Engineer: A methionine on a helix of our target, the arsenical resistance operon repressor from Alcaligenaceae, marks the site where a 93-residue minibinder is modelled to sit.

The target sequence: MEKKEAVTKFDALASELRLDIVKLLVQFGEDGLVAGEMSSQLDIPPTNLSFHLKTLTHAGLVYVEQEGRYQRYRANTSALMGLVEYLMEKCCDKQTKAKTGLC

The starting binder: SAARRRARARRLLRRARRLRRLVRRALRRGQSRRMTRALRVMLHLLNLMIANLRHRYPDVDDGGDEAEDDADEEFNEAAFFNTAIDYIVFAAQ

In silico complex, binder last:
Amino acid sequence: MEKKEAVTKFDALASELRLDIVKLLVQFGEDGLVAGEMSSQLDIPPTNLSFHLKTLTHAGLVYVEQEGRYQRYRANTSALMGLVEYLMEKCCDKQTKAKTGLC
Amino acid sequence: SAARRRARARRLLRRARRLRRLVRRALRRGQSRRMTRALRVMLHLLNLMIANLRHRYPDVDDGGDEAEDDADEEFNEAAFFNTAIDYIVFAAQ
């Protein structure tokens, strides 16, 4: 994972609501949730949710499938693992410093 | 399909083993108290994930670097990825 890609993903996660969205989708695993179900469970307006889902989708933290006229969203667990790996590799790099809280 | 599930399991197993090595290395080097606690939780969940994947998909890539124990605990994928998200948020501060 390149630094630019990682920064885009970190920026997308810098929101309490977007964190809640990703955690909710993680709970539902491979089944995911239709956007209307997410709006209901998070108790937020559909237009607000749609805006945040767009940000998360663009960052590659969630993905969407068309189910007829509904859109079903799922957490991109591979991307989440990739972010953890990115952080762990940068902290534990043999080239330098270590004395941050990360490593 | 069964082929898709096996391919996903293979990819996840490789990534989980890599991450486990990184976590173990970080713990050996020493961390803050809060980071050590987070990494120990992640290590536990990684051990469970690896054991579960190997049990459920014994025919996938067996490039493991050591024996695992028989974890009787049921692996919860949501618990792992919630922990992963919390780590990401904490580490990015």

Analyst: That is target M81, met by binder helices 1 and 3. All structures and binding outcomes here are computed predictions, not measurements.

Engineer: If we make E77I+A91W in the binder, do we lose affinity?

Analyst: Yes, predicted affinity falls sharply. In helix 3, binder E77 grazes target T77 and binder A91 rests on target L87, but the mutant cannot be placed reliably. Tryptophan may be too bulky there, though neither edit is isolated. The starting design remains the current lead.

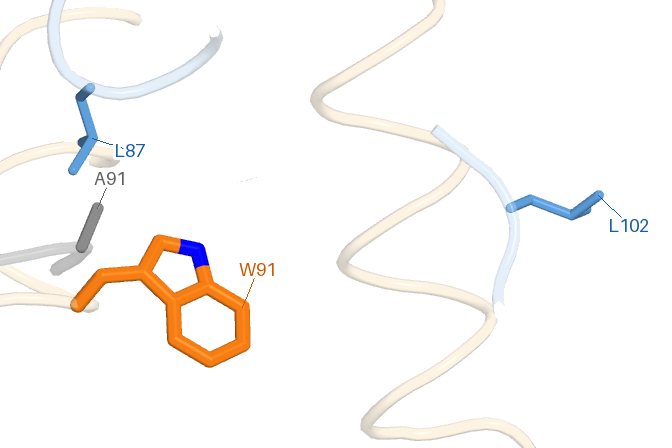
A91W beside target L87 and L102, with the old side chain gray, the new one orange and target residues blue. These views use one predicted model apiece and draw its polar contacts as dashes; the text follows the consensus of the predictions, so the two can differ.

Engineer: Up, down or flat: how does A84V+V89I affect binding?

Analyst: Flat, as predicted, so neither edit stays. Valine at binder position 84 reaches target L80 and V84, where alanine only brushes the latter, and position 89 holds target L19 either way. The binder shifts, apparently trading helix 1 contacts for helix 2 contacts.

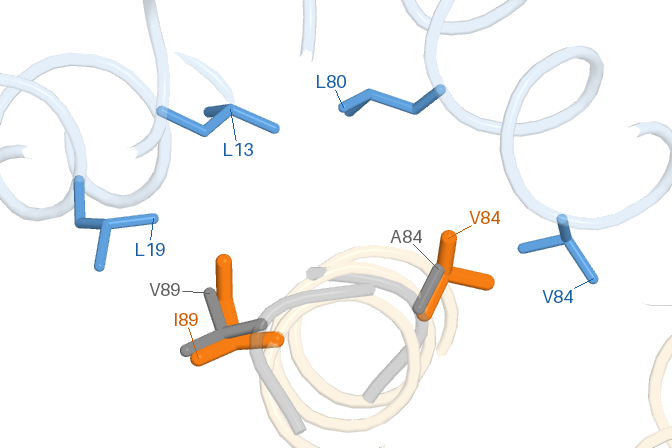
A84V+V89I with target L13, L19, L80 and V84.

Engineer: Is R15K harmful or helpful to the complex?

Analyst: Neither; it is modelled as roughly neutral. Binder R15, in helix 1, hydrogen-bonds to target S78, lies against M81 and forms a salt bridge with E85. The shorter lysine sustains none of this, which suggests those contacts are dispensable here. The current lead stands.

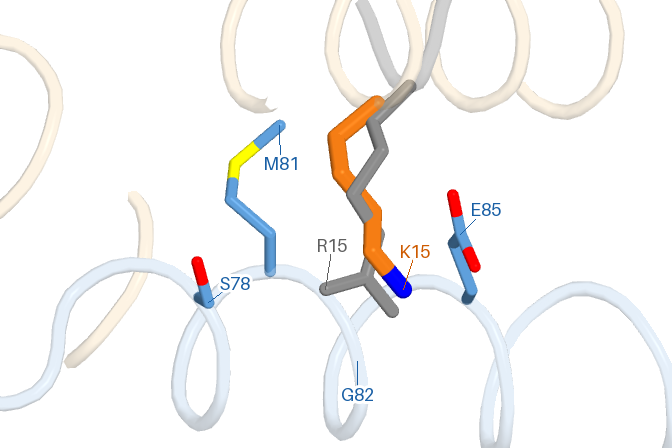
R15K with target S78, M81, G82 and E85.

Engineer: Give me a call on A92I: keep, cut or indifferent?

Analyst: Keep; predicted binding improves, and this mutant becomes the current lead. Near the end of helix 3, both side chains meet target F10, but the larger isoleucine probably covers more of the aromatic ring. Binder L19 also gains contact with target E85.

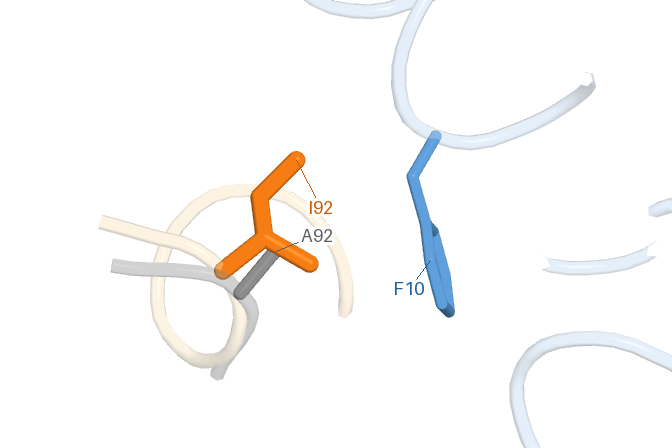
A92I with target F10.

Engineer: Describe how L22I+R29V binds compared with the current lead.

Analyst: It is predicted to bind more weakly. In helix 1, position 22 keeps target M88 and E89 and adds E85. Position 29 gives up its packing and backbone hydrogen bond with target C92, touching target K97 instead. That loss may matter, as may two beta-branched residues, which suit helices less well, but the effects cannot be separated.

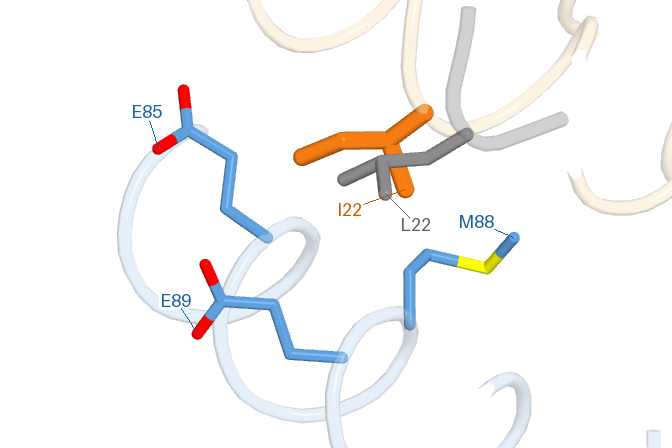
L22I with target E85, M88 and E89.

Engineer: Does L12F retain less affinity than the current lead?

Analyst: Yes, it is expected to retain less. Binder L12 sits against target M81, while phenylalanine finds no lasting partner. Binder R8 and R18 also lose salt bridges to target E30 and E85, so the rigid ring may disturb how helix 1 lies.

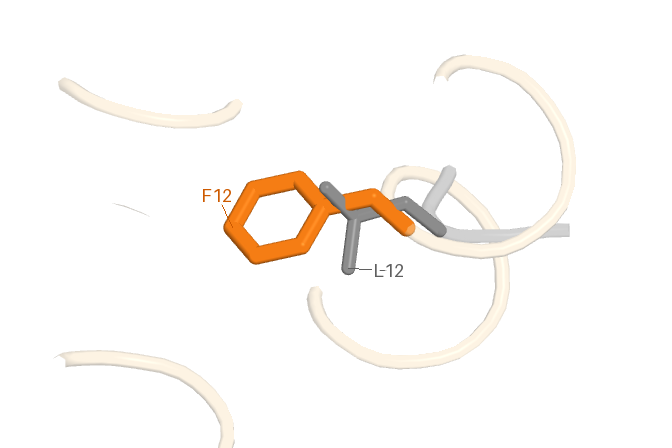
L12F, with the old binder laid onto the new pose and no target residue near enough to draw.

Engineer: If we make R15L, do we lose affinity?

Analyst: Yes, computed affinity falls. Leucine keeps target M81 but cannot make the polar bonds to S78 and E85. Lysine loses those too without a penalty, so the missing bonds alone do not explain it.

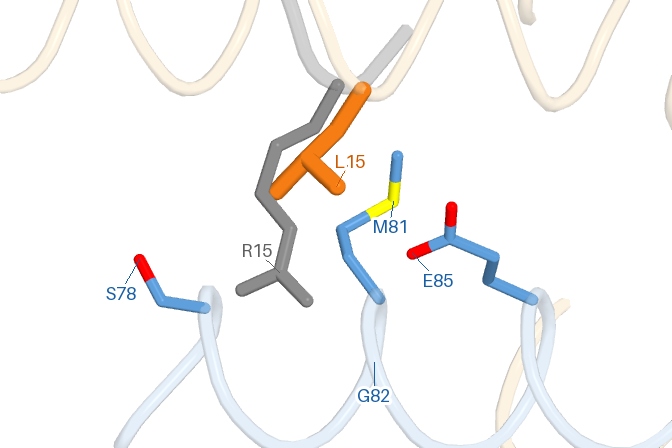
R15L with target S78, M81, G82 and E85.

Engineer: Up, down or flat for L22D?

Analyst: Flat in the prediction, so the current lead stays. Aspartate gives up leucine's contacts with target M88 and E89, an unwelcoming pair for a negative charge. The binder repositions, however, and its L45 in helix 2 meets target M81, V84 and E85, which may compensate.

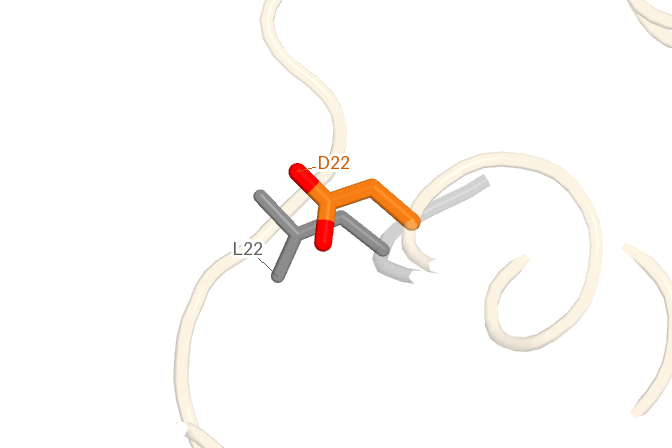
L22D, with the old binder overlaid on the new pose and no target residue within drawing range.

Engineer: Is R15K+R25Y harmful or helpful?

Analyst: Harmful to predicted binding. Binder K15 keeps only target M81 among arginine's partners. Further along helix 1, tyrosine settles against target C92, which binder R25 only skims, and binder R29 loses its hydrogen bond there. R15K alone is neutral in the starting design, so I suspect the tyrosine or the combination.

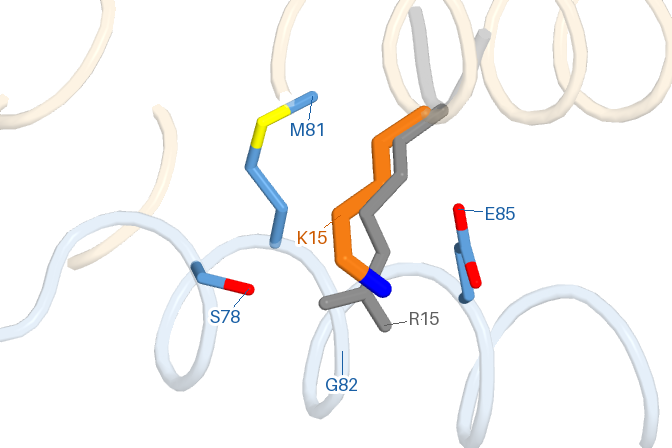
R15K beside target S78, M81, G82 and E85.

Engineer: Your call on R8I: keep, cut or indifferent?

Analyst: Keep; modelled binding improves, and R8I joins A92I in the current lead. Binder R8 has a salt bridge to target E30 and a hydrogen bond to T77, while isoleucine has no stable contact. The binder moves: its R15 loses its polar bonds, while in helix 2 its L45 meets target M81, and its L48 and N52 meet target M88. The gain probably comes from this new seating on the methionines.

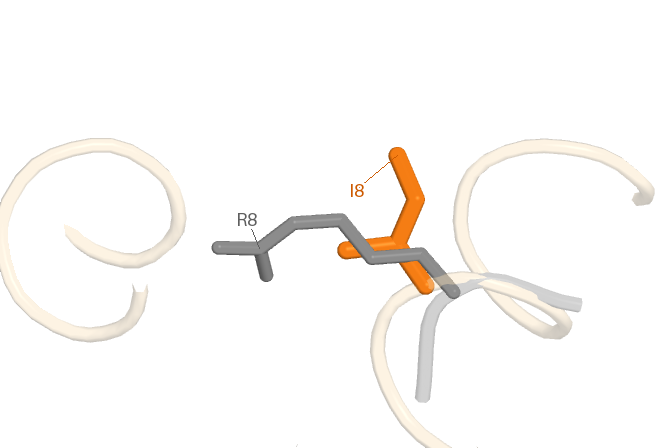
R8I, with the old binder laid onto the new pose and no target residue close enough to show.

Engineer: How does L45F+N82Y bind compared with the current lead?

Analyst: More weakly, by prediction. Binder position 45 adds target V84 to M81 and E85. In helix 3, tyrosine presses on target K23 and V26, which asparagine hardly reaches, and hydrogen-bonds to the K23 backbone. Yet binder F81 loses target L80, so one or both new rings may disrupt existing packing.

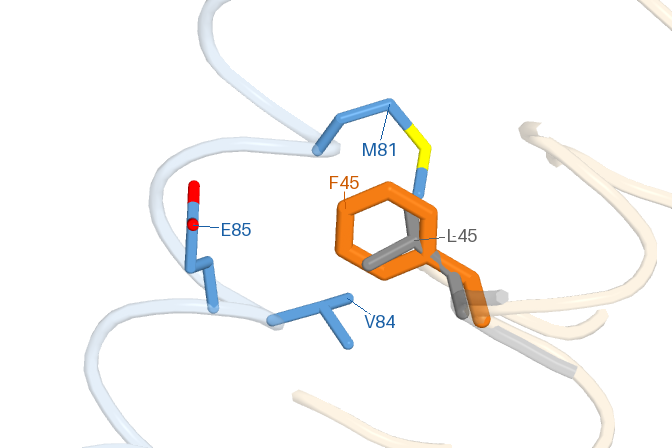
L45F with target M81, V84 and E85.

Engineer: Does F81L retain less affinity than the current lead?

Analyst: Yes, its computed affinity is lower. Binder F81, in helix 3, spans target V26, T77, L80 and M81, whereas leucine reaches only V26 and T77. Being hydrophobic seems insufficient without the ring's reach.

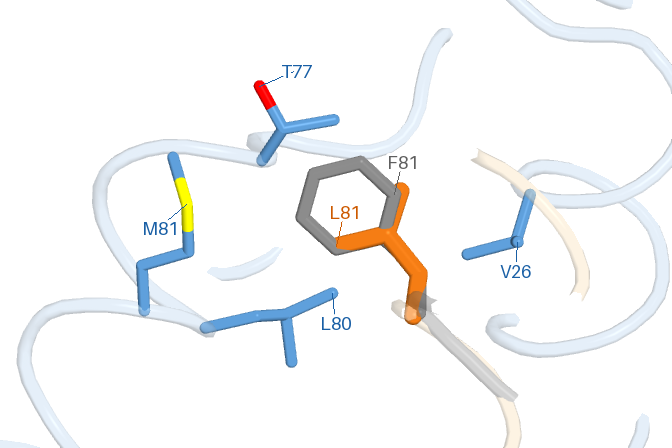
F81L with target V26, T77, L80 and M81.

Engineer: If we make A78M, do we lose affinity?

Analyst: Yes, predicted affinity drops steeply. Binder A78, in helix 3, lightly touches target V26 and Q27, and methionine lies against Q27. The contacts do not explain so large a loss, though room for a long side chain may be limited.

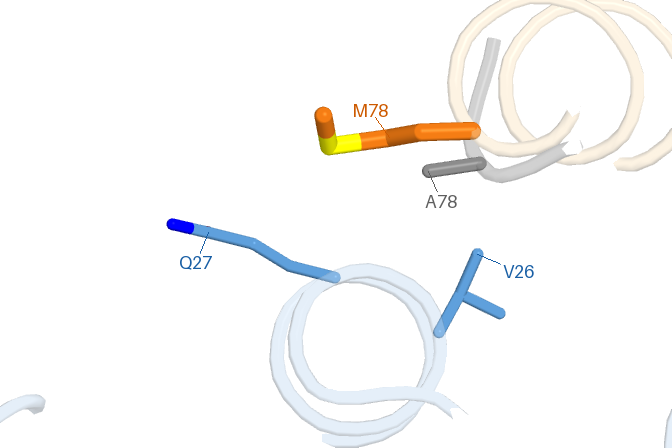
A78M with target V26 and Q27.

Engineer: Up, down or flat: what does V41R+N82Q do to binding?

Analyst: Up, in the prediction, and both edits enter the current lead. In helix 2, valine scarcely reaches target M81, while arginine lies along it and forms a salt bridge with target E85. Glutamine, longer than asparagine, turns glancing contacts with target K23 and V26 into packing and a hydrogen bond to the K23 backbone. Binder A78 settles on target V26, while binder F80 leaves target M81. Either edit or both could supply the gain.

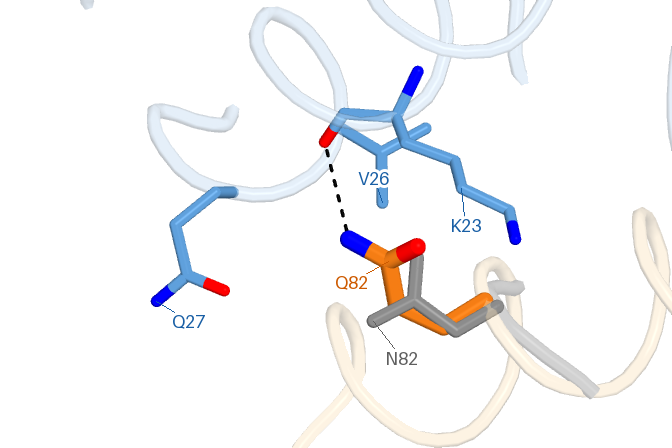
N82Q with target K23, V26 and Q27.

Engineer: Is R56Q+A84F harmful or helpful?

Analyst: Very harmful to modelled binding. In helix 2, position 56 goes from no lasting contact to brushing target G101 and L102. In helix 3, phenylalanine presses on target V84 and M88, where alanine only skims V84. Binder I88 loses target V84 and binder I92 loses target F10, so the ring may prop the helix away, though it is not tested alone.

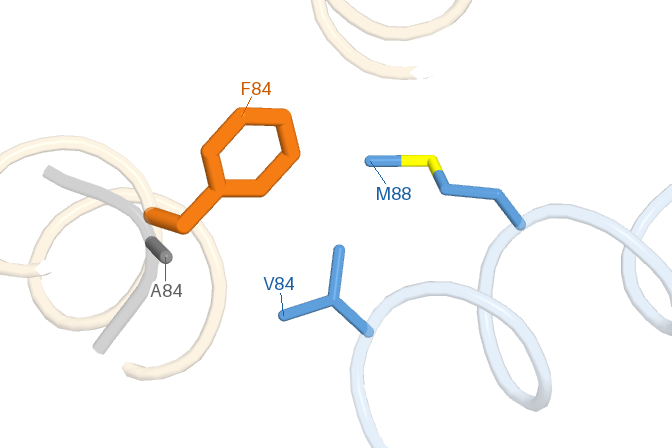
A84F with target V84 and M88.

Engineer: Keep, cut or indifferent on L45I+V89A?

Analyst: Indifferent; predicted binding is flat, and the current lead is unchanged. Binder position 45 still meets target M81, V84 and E85, and position 89 still meets target L19. Both seem to tolerate these nonpolar swaps.

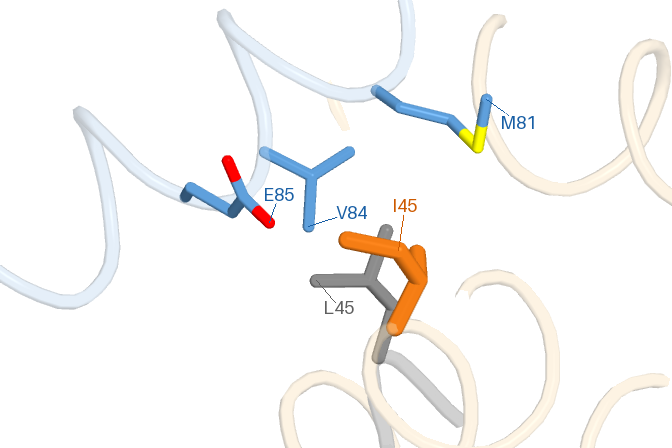
L45I with target M81, V84 and E85.

Engineer: Describe how I85G+A91M binds compared with the current lead.

Analyst: It is predicted to bind far more weakly. Glycine loses isoleucine's hold on target K23 and L80, and methionine loses alanine's faint touch on target L87. The binder shifts, its D86 loses the salt bridge to target K23, and its I88 leaves target F10 and L83. Glycine may leave a gap and loosen helix 3, but methionine could contribute too.

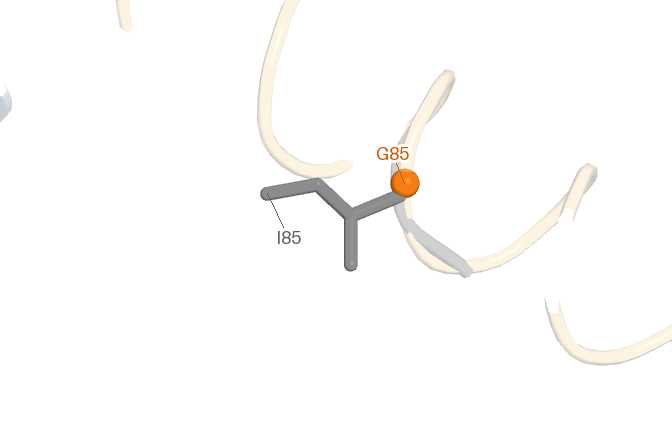
I85G, with the old binder overlaid on the new pose and no target residue near enough to draw.

Engineer: Which design comes out best overall?

Analyst: The mutant carrying R8I+V41R+N82Q+A92I, predicted to bind far better than the start: SAARRRAIARRLLRRARRLRRLVRRALRRGQSRRMTRALRRMLHLLNLMIANLRHRYPDVDDGGDEAEDDADEEFNEAAFFQTAIDYIVFAIQ

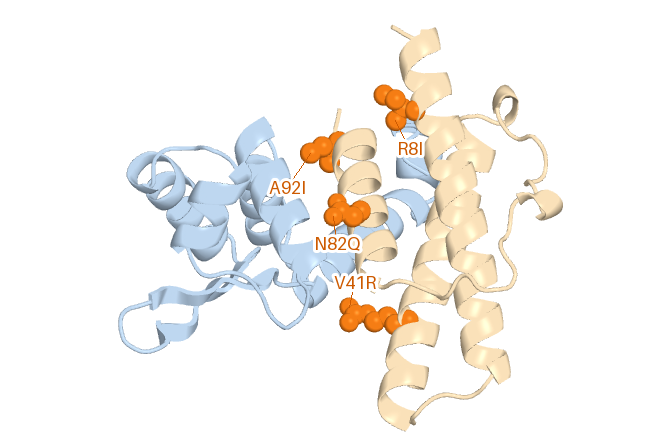
The whole final complex, with the target pale blue, the binder pale orange and side chains that differ from the start as orange spheres.

Engineer: What does this target want from a binder?

Analyst: The predictions favor a hydrophobic face on helix 3. That means aromatic binder F81 across target V26, T77, L80 and M81, with isoleucines at binder position 85 against target K23 and L80, at 88 against target F10, L83, V84 and L87, and at 92 against target F10. In helix 2, aliphatic side chains at 45 and 48 cover target M81 and M88. Helix 1's starting contacts appear replaceable.

Around that core, they favor polar partners: binder R41 for target E85, and binder Q82 and D86 for the backbone and charge of target K23. They favor keeping binder position 78 small and the ring at 81. Less certainly, because the edits come in pairs, they disfavor bulky residues at binder positions 84 and 91, new rings at 45 and 82, and glycine at 85.